Q: What is the target, and where does the binder sit on it?

A: It is a DNA-binding transcriptional regulator of the ArsR family, from Xanthomonadales. The site spans two helical stretches and nearby loops, with hydrophobic side chains bordered by charged ones. All structures and binding outcomes here come from computation rather than measurement.

Q: The target sequence is: MPSSHDMQRMGRHAEDAAGLLKALAHPARLLVMCRIMENEASVSDLQGLTGLSMSALSQHLAVLREAGLVGNRRVAQSILYSPLPGPAFGVMQALYDAYCAPAARSPRARRAR

The starting minibinder, 84 residues long, is: LTLMDFAPKQGSIFDNYYRYKEYAKQGKSEKEIYEILEKENEEILEEFVKEKGASEEEAEKLAKEMKENFKKQMKFLIAYHKMQ

In the binder's fourth helix, Phe76 lies against target Pro83, Leu84, Pro85 and Phe89. True or false: isoleucine in place of Phe76 would cost some predicted binding.

A: True, the model has it losing binding. Isoleucine reaches only target Pro83 and Phe89, and binder Leu77 and Ala79 lose contacts too. The smaller side chain probably covers this patch less well in the starting design.

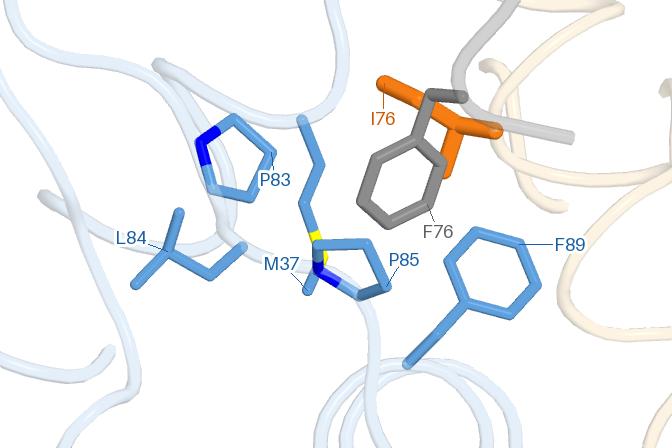
Isoleucine (orange) in place of Phe76 (gray), with target residues including Pro83 and Phe89 in blue. Here and below, any dashes link polar atoms that lie close in one sampled model; some don't hold up in repeat predictions, and the text doesn't count them.

Q: Binder Pro8, in the first helix, has no steady target contact. Is a variant with alanine in its place worth synthesizing for tighter binding?

A: Yes, likely worth it: predicted binding improves greatly, making this the best design so far. Alanine makes no lasting contact either, but binder Met4 and Ala7 now rest against target Glu38. Proline constrains the backbone and lacks an amide hydrogen, so removing it may let the helix settle against the target.

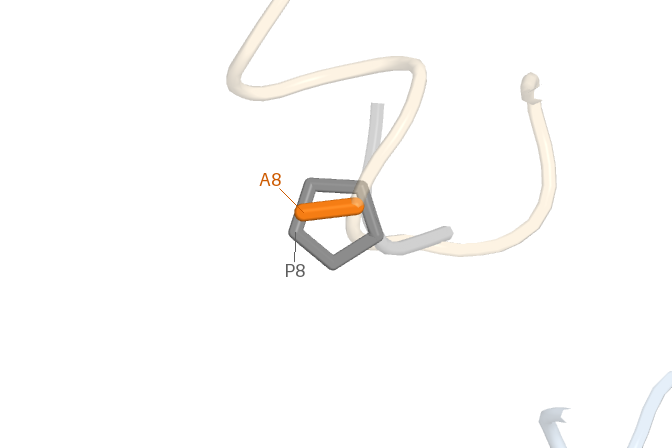
Alanine in place of Pro8, with the old binder laid onto the new pose and no target residue close enough to draw.

Q: In the binder's second helix, Ile13 touches target Met37, Glu38 and Phe89, while Asp15 hydrogen-bonds to target Tyr96. Is the binder worse with leucine in place of Ile13 and serine in place of Asp15?

A: Yes, it is predicted to bind far worse. The pose shifts, leucine keeps target Met37 and Phe89 but loses Glu38, and serine finds no stable partner. Either replacement could be responsible.

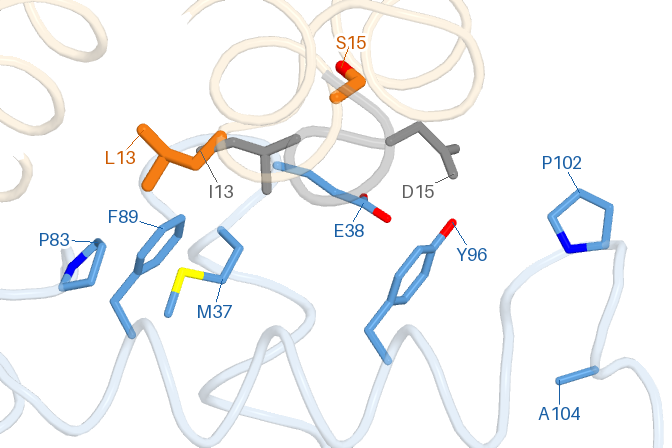
Leucine and serine in place of Ile13 and Asp15, near target Met37, Glu38, Phe89 and Tyr96.

Q: Binder Ser12, in a loop, hydrogen-bonds to target Glu38 and touches Tyr96. I'm curious whether aspartate in its place holds the target more firmly.

A: No, much less firmly in the prediction, which yields no reliable pose. A negative charge beside target Glu38 probably turns a hydrogen bond into repulsion.

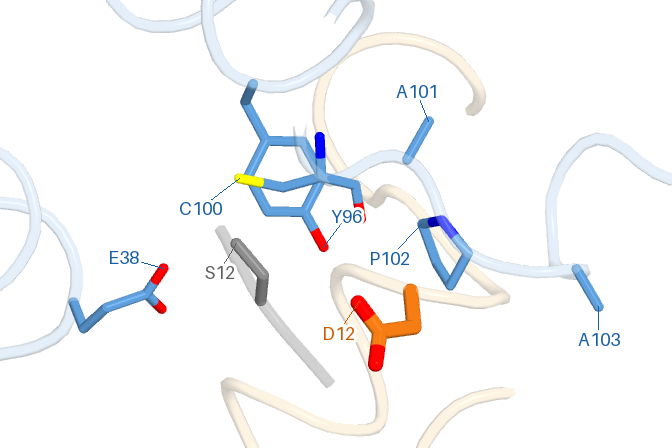
Aspartate in place of Ser12, laid onto the earlier pose near target Glu38 and Tyr96.

Q: Binder Gln73, in the fourth helix, hydrogen-bonds to both the backbone and side chain of target Glu38. True or false: glutamate in its place would cost predicted binding.

A: True, the computed loss is large, and the binder's placement becomes uncertain. Glutamate has a similar shape but lacks the amide that donates hydrogen bonds, and its charge likely repels target Glu38.

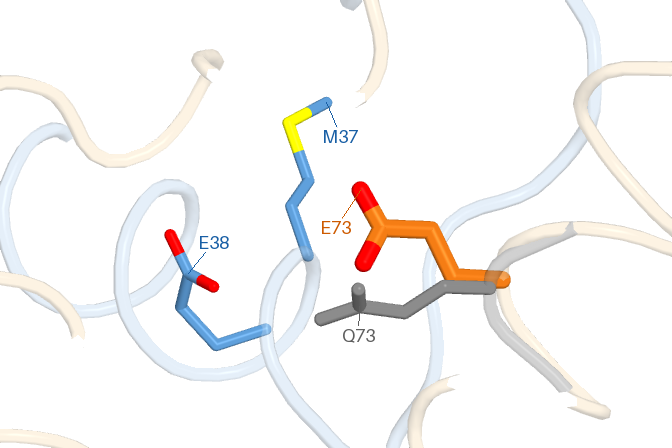
Glutamate in place of Gln73, laid onto the earlier pose beside target Met37 and Glu38.

Q: Binder Met4, in the first helix, leans on target Arg35 and Glu38. Is a variant with aspartate in its place worth making?

A: No, it is expected to bind worse. Aspartate forms a salt bridge with target Arg35 but loses Glu38. The charge pair apparently cannot make up for methionine's longer, neutral side chain.

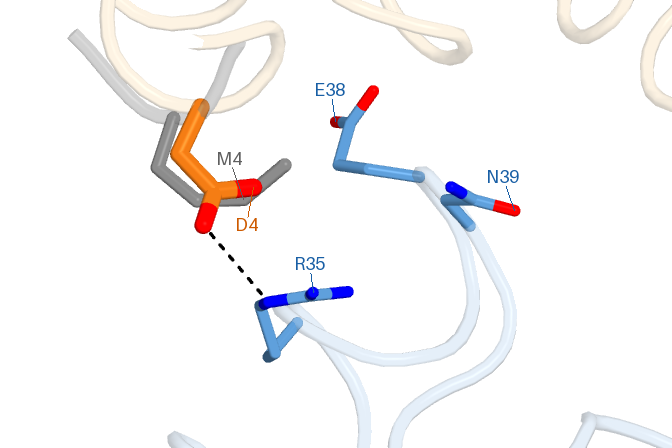
Aspartate in place of Met4, with target Arg35, Glu38 and Asn39.

Q: Binder Tyr80, in the fourth helix, touches target Phe89 and hydrogen-bonds to the backbone of Gly90. Is the binder worse with proline in place of Tyr80?

A: Yes, far worse by prediction, with no dependable pose. Proline removes the aromatic ring and hydroxyl, and may also distort the helix.

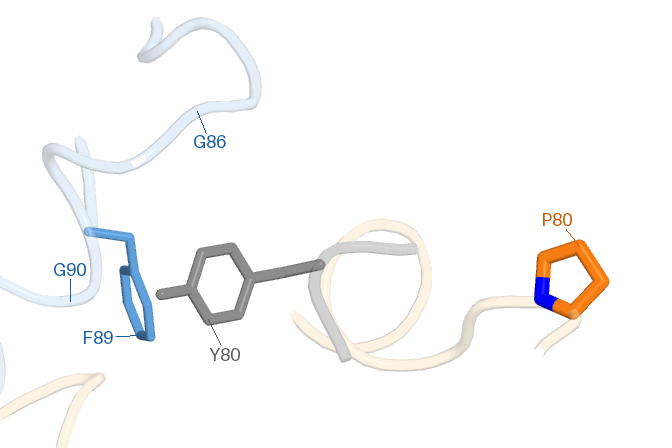
Proline in place of Tyr80, laid onto the earlier pose near target Gly86, Phe89 and Gly90.

Q: Binder Lys9, in the first helix, has no steady contact, and Tyr18, in the second, touches target Arg105. Do tyrosine in place of Lys9 and arginine in place of Tyr18 leave the target more firmly bound?

A: Yes, more firmly in the model, and both carry forward into the best design so far. Tyr9 makes no consistent contact, while Arg18 forms a salt bridge with target Asp97. That pairing may help, but neither replacement is tested alone.

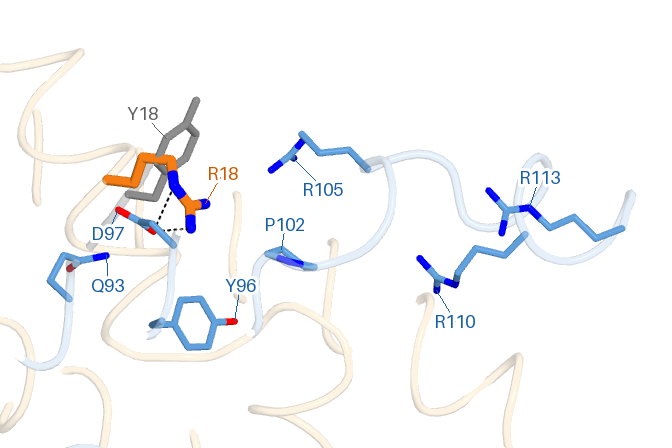
Arginine in place of Tyr18, with target residues including Gln93, Asp97 and Arg105.

Q: Binder Leu3, in the first helix, grazes target Asn39, and binder Ile13 sits against target Met37, Glu38 and Phe89. True or false: aspartate in place of Leu3 with lysine in place of Ile13 would cost predicted binding.

A: True, predicted binding falls sharply, and no trustworthy pose emerges. Pushing lysine's charge into a hydrophobic patch is a plausible cause, though the aspartate may contribute.

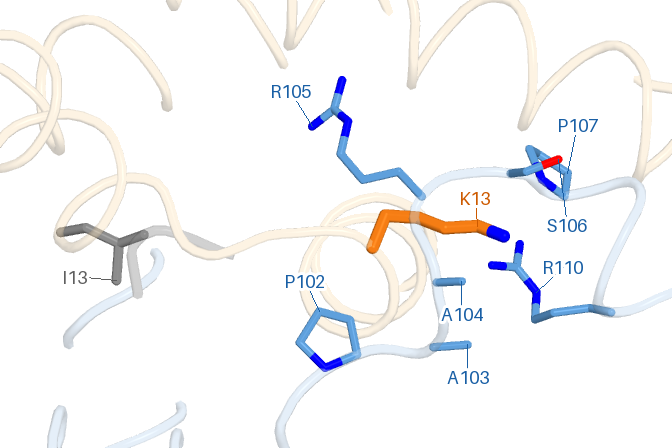
Lysine in place of Ile13, laid onto the earlier pose, with target residues including Pro102 and Arg105.

Q: Binder Tyr9 has no steady partner, and Arg18 pairs with target Asp97. Is a variant with histidine in place of Tyr9 and serine in place of Arg18 worth synthesizing?

A: Probably not; predicted binding looks unchanged, so neither is kept. The pose shifts, histidine stays unengaged, and serine hydrogen-bonds to target Gln93. The salt bridge therefore seems dispensable, perhaps because another polar contact can stand in.

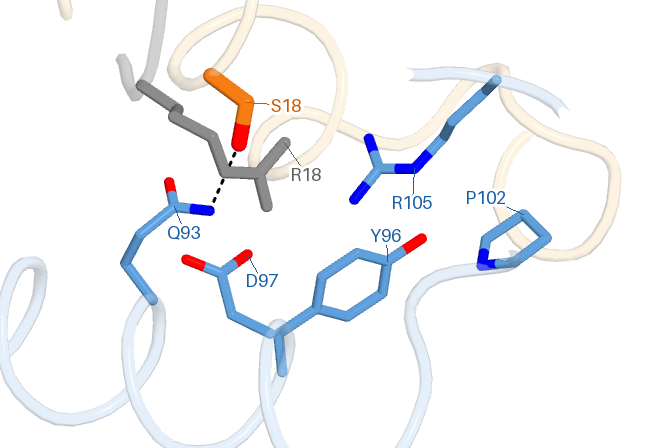
Serine in place of Arg18, near target Gln93, Tyr96 and Asp97.

Q: Binder Ala7, in the first helix, rests on target Glu38. Is the binder worse with serine in its place?

A: Yes, it is modelled as binding worse. That contact disappears, the pose shifts, and binder Ser12 and Gln73 each lose a hydrogen bond to target Glu38. Even an added hydroxyl may disturb this close fit.

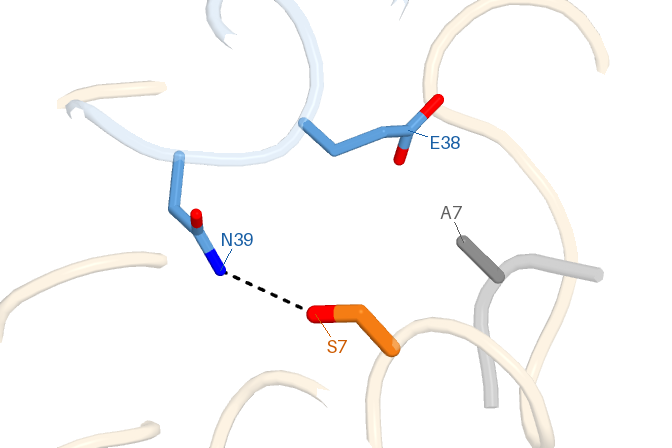
Serine in place of Ala7, beside target Glu38 and Asn39.

Q: Binder Gln10, in a loop, brushes target Arg105, and binder Phe76 now touches only target Phe89. Do glycine in place of Gln10 and isoleucine in place of Phe76 give a firmer hold?

A: No, the predicted hold is about as firm, and the best design so far stays. Neither new residue keeps a steady contact. Isoleucine may cost less here because Phe76 has fewer contacts to lose than at the start, although glycine could be offsetting a loss.

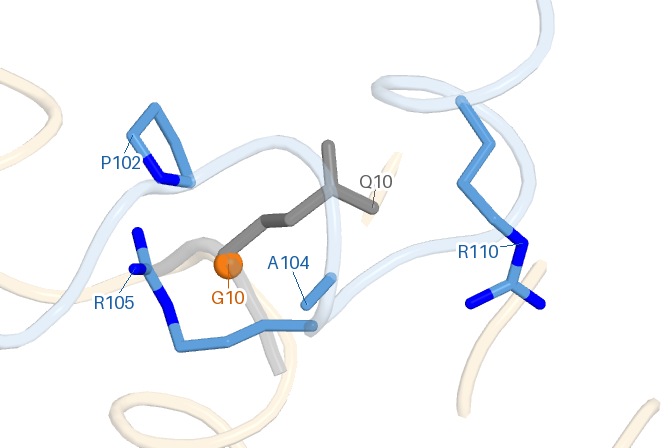
Glycine in place of Gln10, with target Pro102, Ala104, Arg105 and Arg110.

Q: Binder Ile13 contacts target Met37, Glu38 and Phe89, and its backbone hydrogen-bonds to that glutamate. True or false: valine in its place would cost predicted binding.

A: False; computed binding is retained, though without a gain isoleucine stays. Valine preserves all those contacts, probably because it is also hydrophobic and branches next to the backbone.

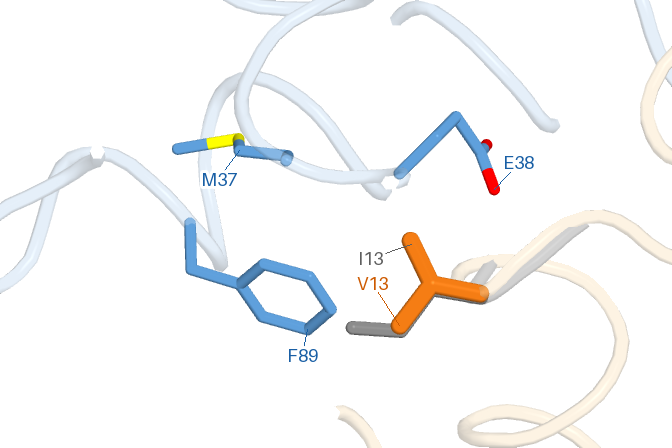
Valine in place of Ile13, against target Met37, Glu38 and Phe89.

Q: Binder Asn69, in the fourth helix, hydrogen-bonds to the backbone of target Glu38 and touches Asn39. Is a variant with lysine in place of Asn69 worth making?

A: No, it is predicted to bind worse. Lysine gains a salt bridge with target Glu38, but the backbone bond goes, as does binder Ser12's bond to that residue. A short amide seems to fit this network better.

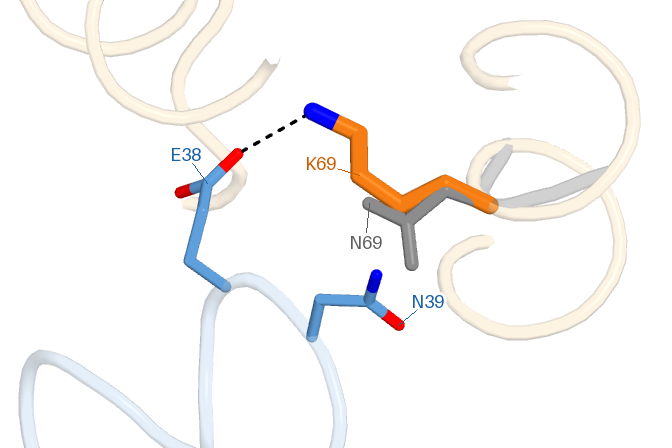
Lysine in place of Asn69, with the old binder laid onto the new pose near target Glu38 and Asn39.

Q: Binder Gln73 bonds to target Glu38, while binder Tyr80 meets target Phe89 and Gly90. Is the binder worse with methionine in place of Gln73 and glutamine in place of Tyr80?

A: Yes, its computed binding is weaker. Methionine has no stable contact, while glutamine touches target Phe89 and hydrogen-bonds to the backbone of Gly86. Both the lost bonds and the missing ring could matter.

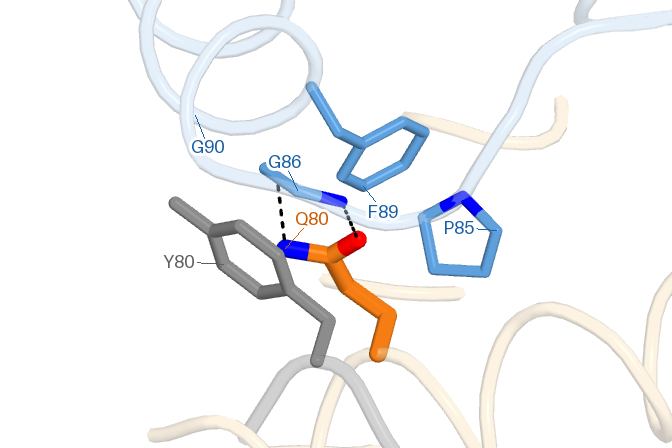
Glutamine in place of Tyr80, near target Pro85, Gly86, Phe89 and Gly90.

Q: I'm curious about glutamine in place of Tyr80 alone, at that same contact with target Phe89 and Gly90. Is the target held more firmly?

A: No, less firmly than by the best design so far, according to the prediction. Glutamine again reaches target Phe89 and the Gly86 backbone, while binder Gln73 loses a bond to target Glu38. A flexible amide probably packs less well than tyrosine's ring.

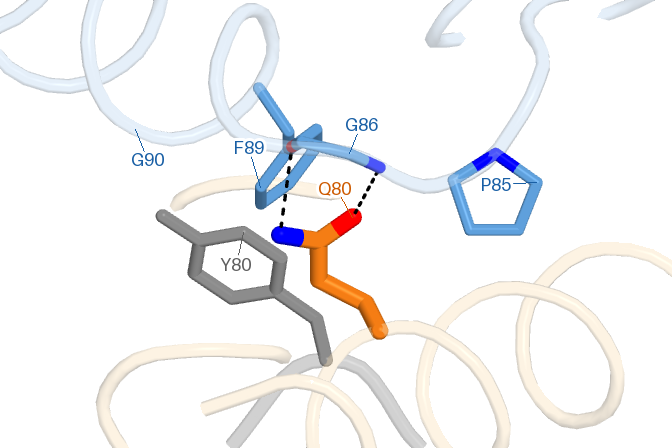
Glutamine in place of Tyr80, with target residues including Gly86 and Phe89.

Q: Binder Asn69 meets the target's Glu38 backbone and Asn39. Is the binder worse with arginine in place of Asn69?

A: Yes, the modelled drop is large. Like lysine, arginine trades the backbone bond for a salt bridge with target Glu38, and here binder Gln73 loses a bond to that residue. Long, charged side chains appear to disrupt the local geometry.

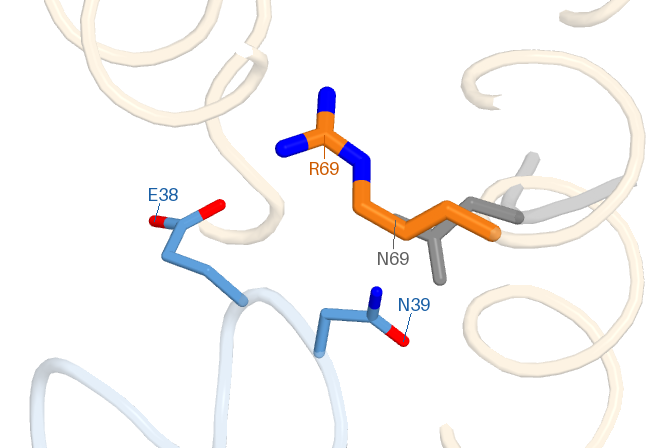
Arginine in place of Asn69, beside target Glu38 and Asn39.

Q: Binder Phe14, in the second helix, nestles among target Met37, Phe89, Met92, Gln93 and Tyr96. True or false: methionine in its place would cost predicted binding.

A: True, some binding is expected to be lost. Methionine keeps the other contacts, including a backbone hydrogen bond to target Gln93, but misses Met37. The broad ring likely fills this pocket more completely.

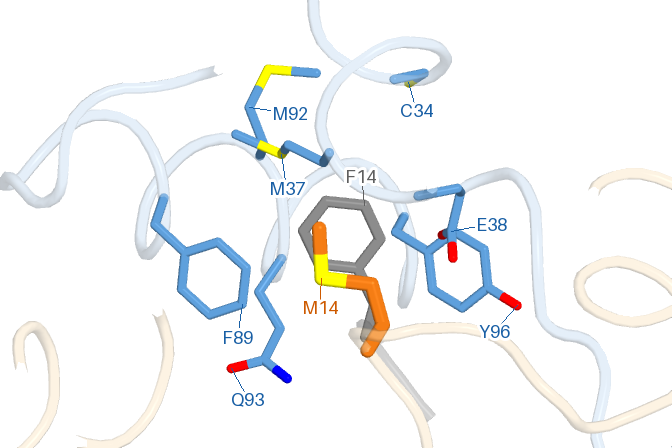
Methionine in place of Phe14, among target Met37, Phe89, Met92, Gln93 and Tyr96.

Q: Binder Met4 touches target Arg35 and Glu38, and binder Ile13 touches target Met37, Glu38 and Phe89. Is a variant with aspartate in place of Met4 and valine in place of Ile13 worth synthesizing?

A: No, it is predicted to bind far worse. Valine keeps its contacts and aspartate pairs with target Arg35, but the pose shifts, and binder positions 4 and 7 both lose target Glu38. The single replacements point toward aspartate, though the contacts do not fully explain the size of the drop.

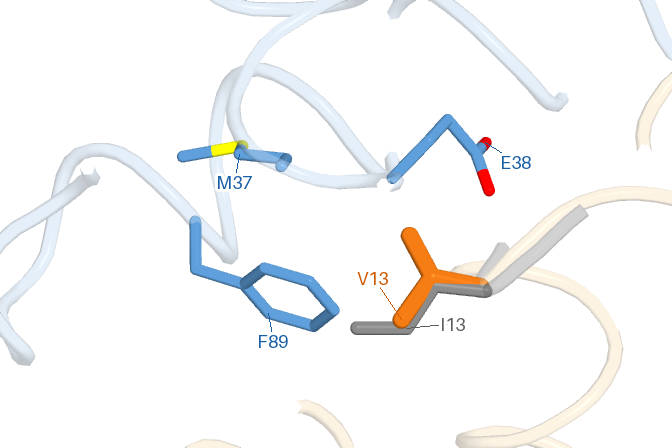
Valine in place of Ile13, with target Met37, Glu38 and Phe89.

Q: Which design is best overall?

A: The one with alanine in place of Pro8, tyrosine in place of Lys9 and arginine in place of Tyr18. It is predicted to bind far better than the start, with a confidently modelled interface.

Its sequence is: LTLMDFAAYQGSIFDNYRRYKEYAKQGKSEKEIYEILEKENEEILEEFVKEKGASEEEAEKLAKEMKENFKKQMKFLIAYHKMQ

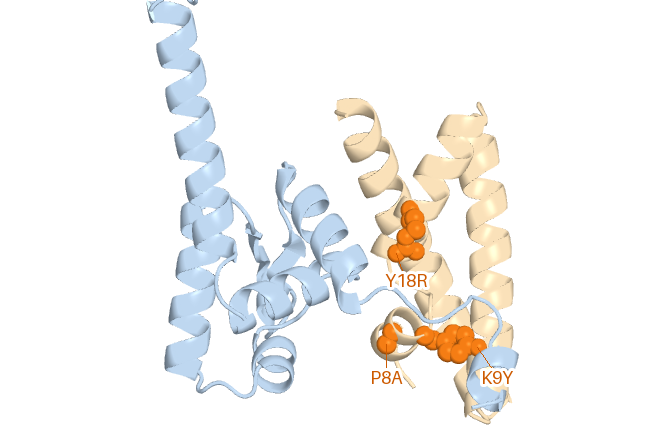
The final complex, with the target pale blue, the binder pale orange and side chains that differ from the start as orange spheres.

Q: What does this target want from a binder?

A: The predictions favor hydrophobic cover around target Met37 and Phe89. On the binder, that means isoleucine or valine at 13, phenylalanine at 14 and tyrosine at 80, supported by Tyr17, Phe76 and Leu77.

Around target Glu38, they favor neutral hydrogen-bond donors, namely binder Ser12, Asn69 and Gln73, along with close packing from Met4 and Ala7 and alanine rather than proline at 8. At the edge, binder Asp15 bonds to target Tyr96, while binder positions 9 and 18 appear more tolerant.

They disfavor acidic residues at binder positions 4, 12 and 73, long basic ones at 69, and probably charge at 13. They also disfavor giving up the rings at 14 and 80, especially for proline at 80. A new salt bridge is a poor predicted trade when it displaces close packing or a backbone hydrogen bond.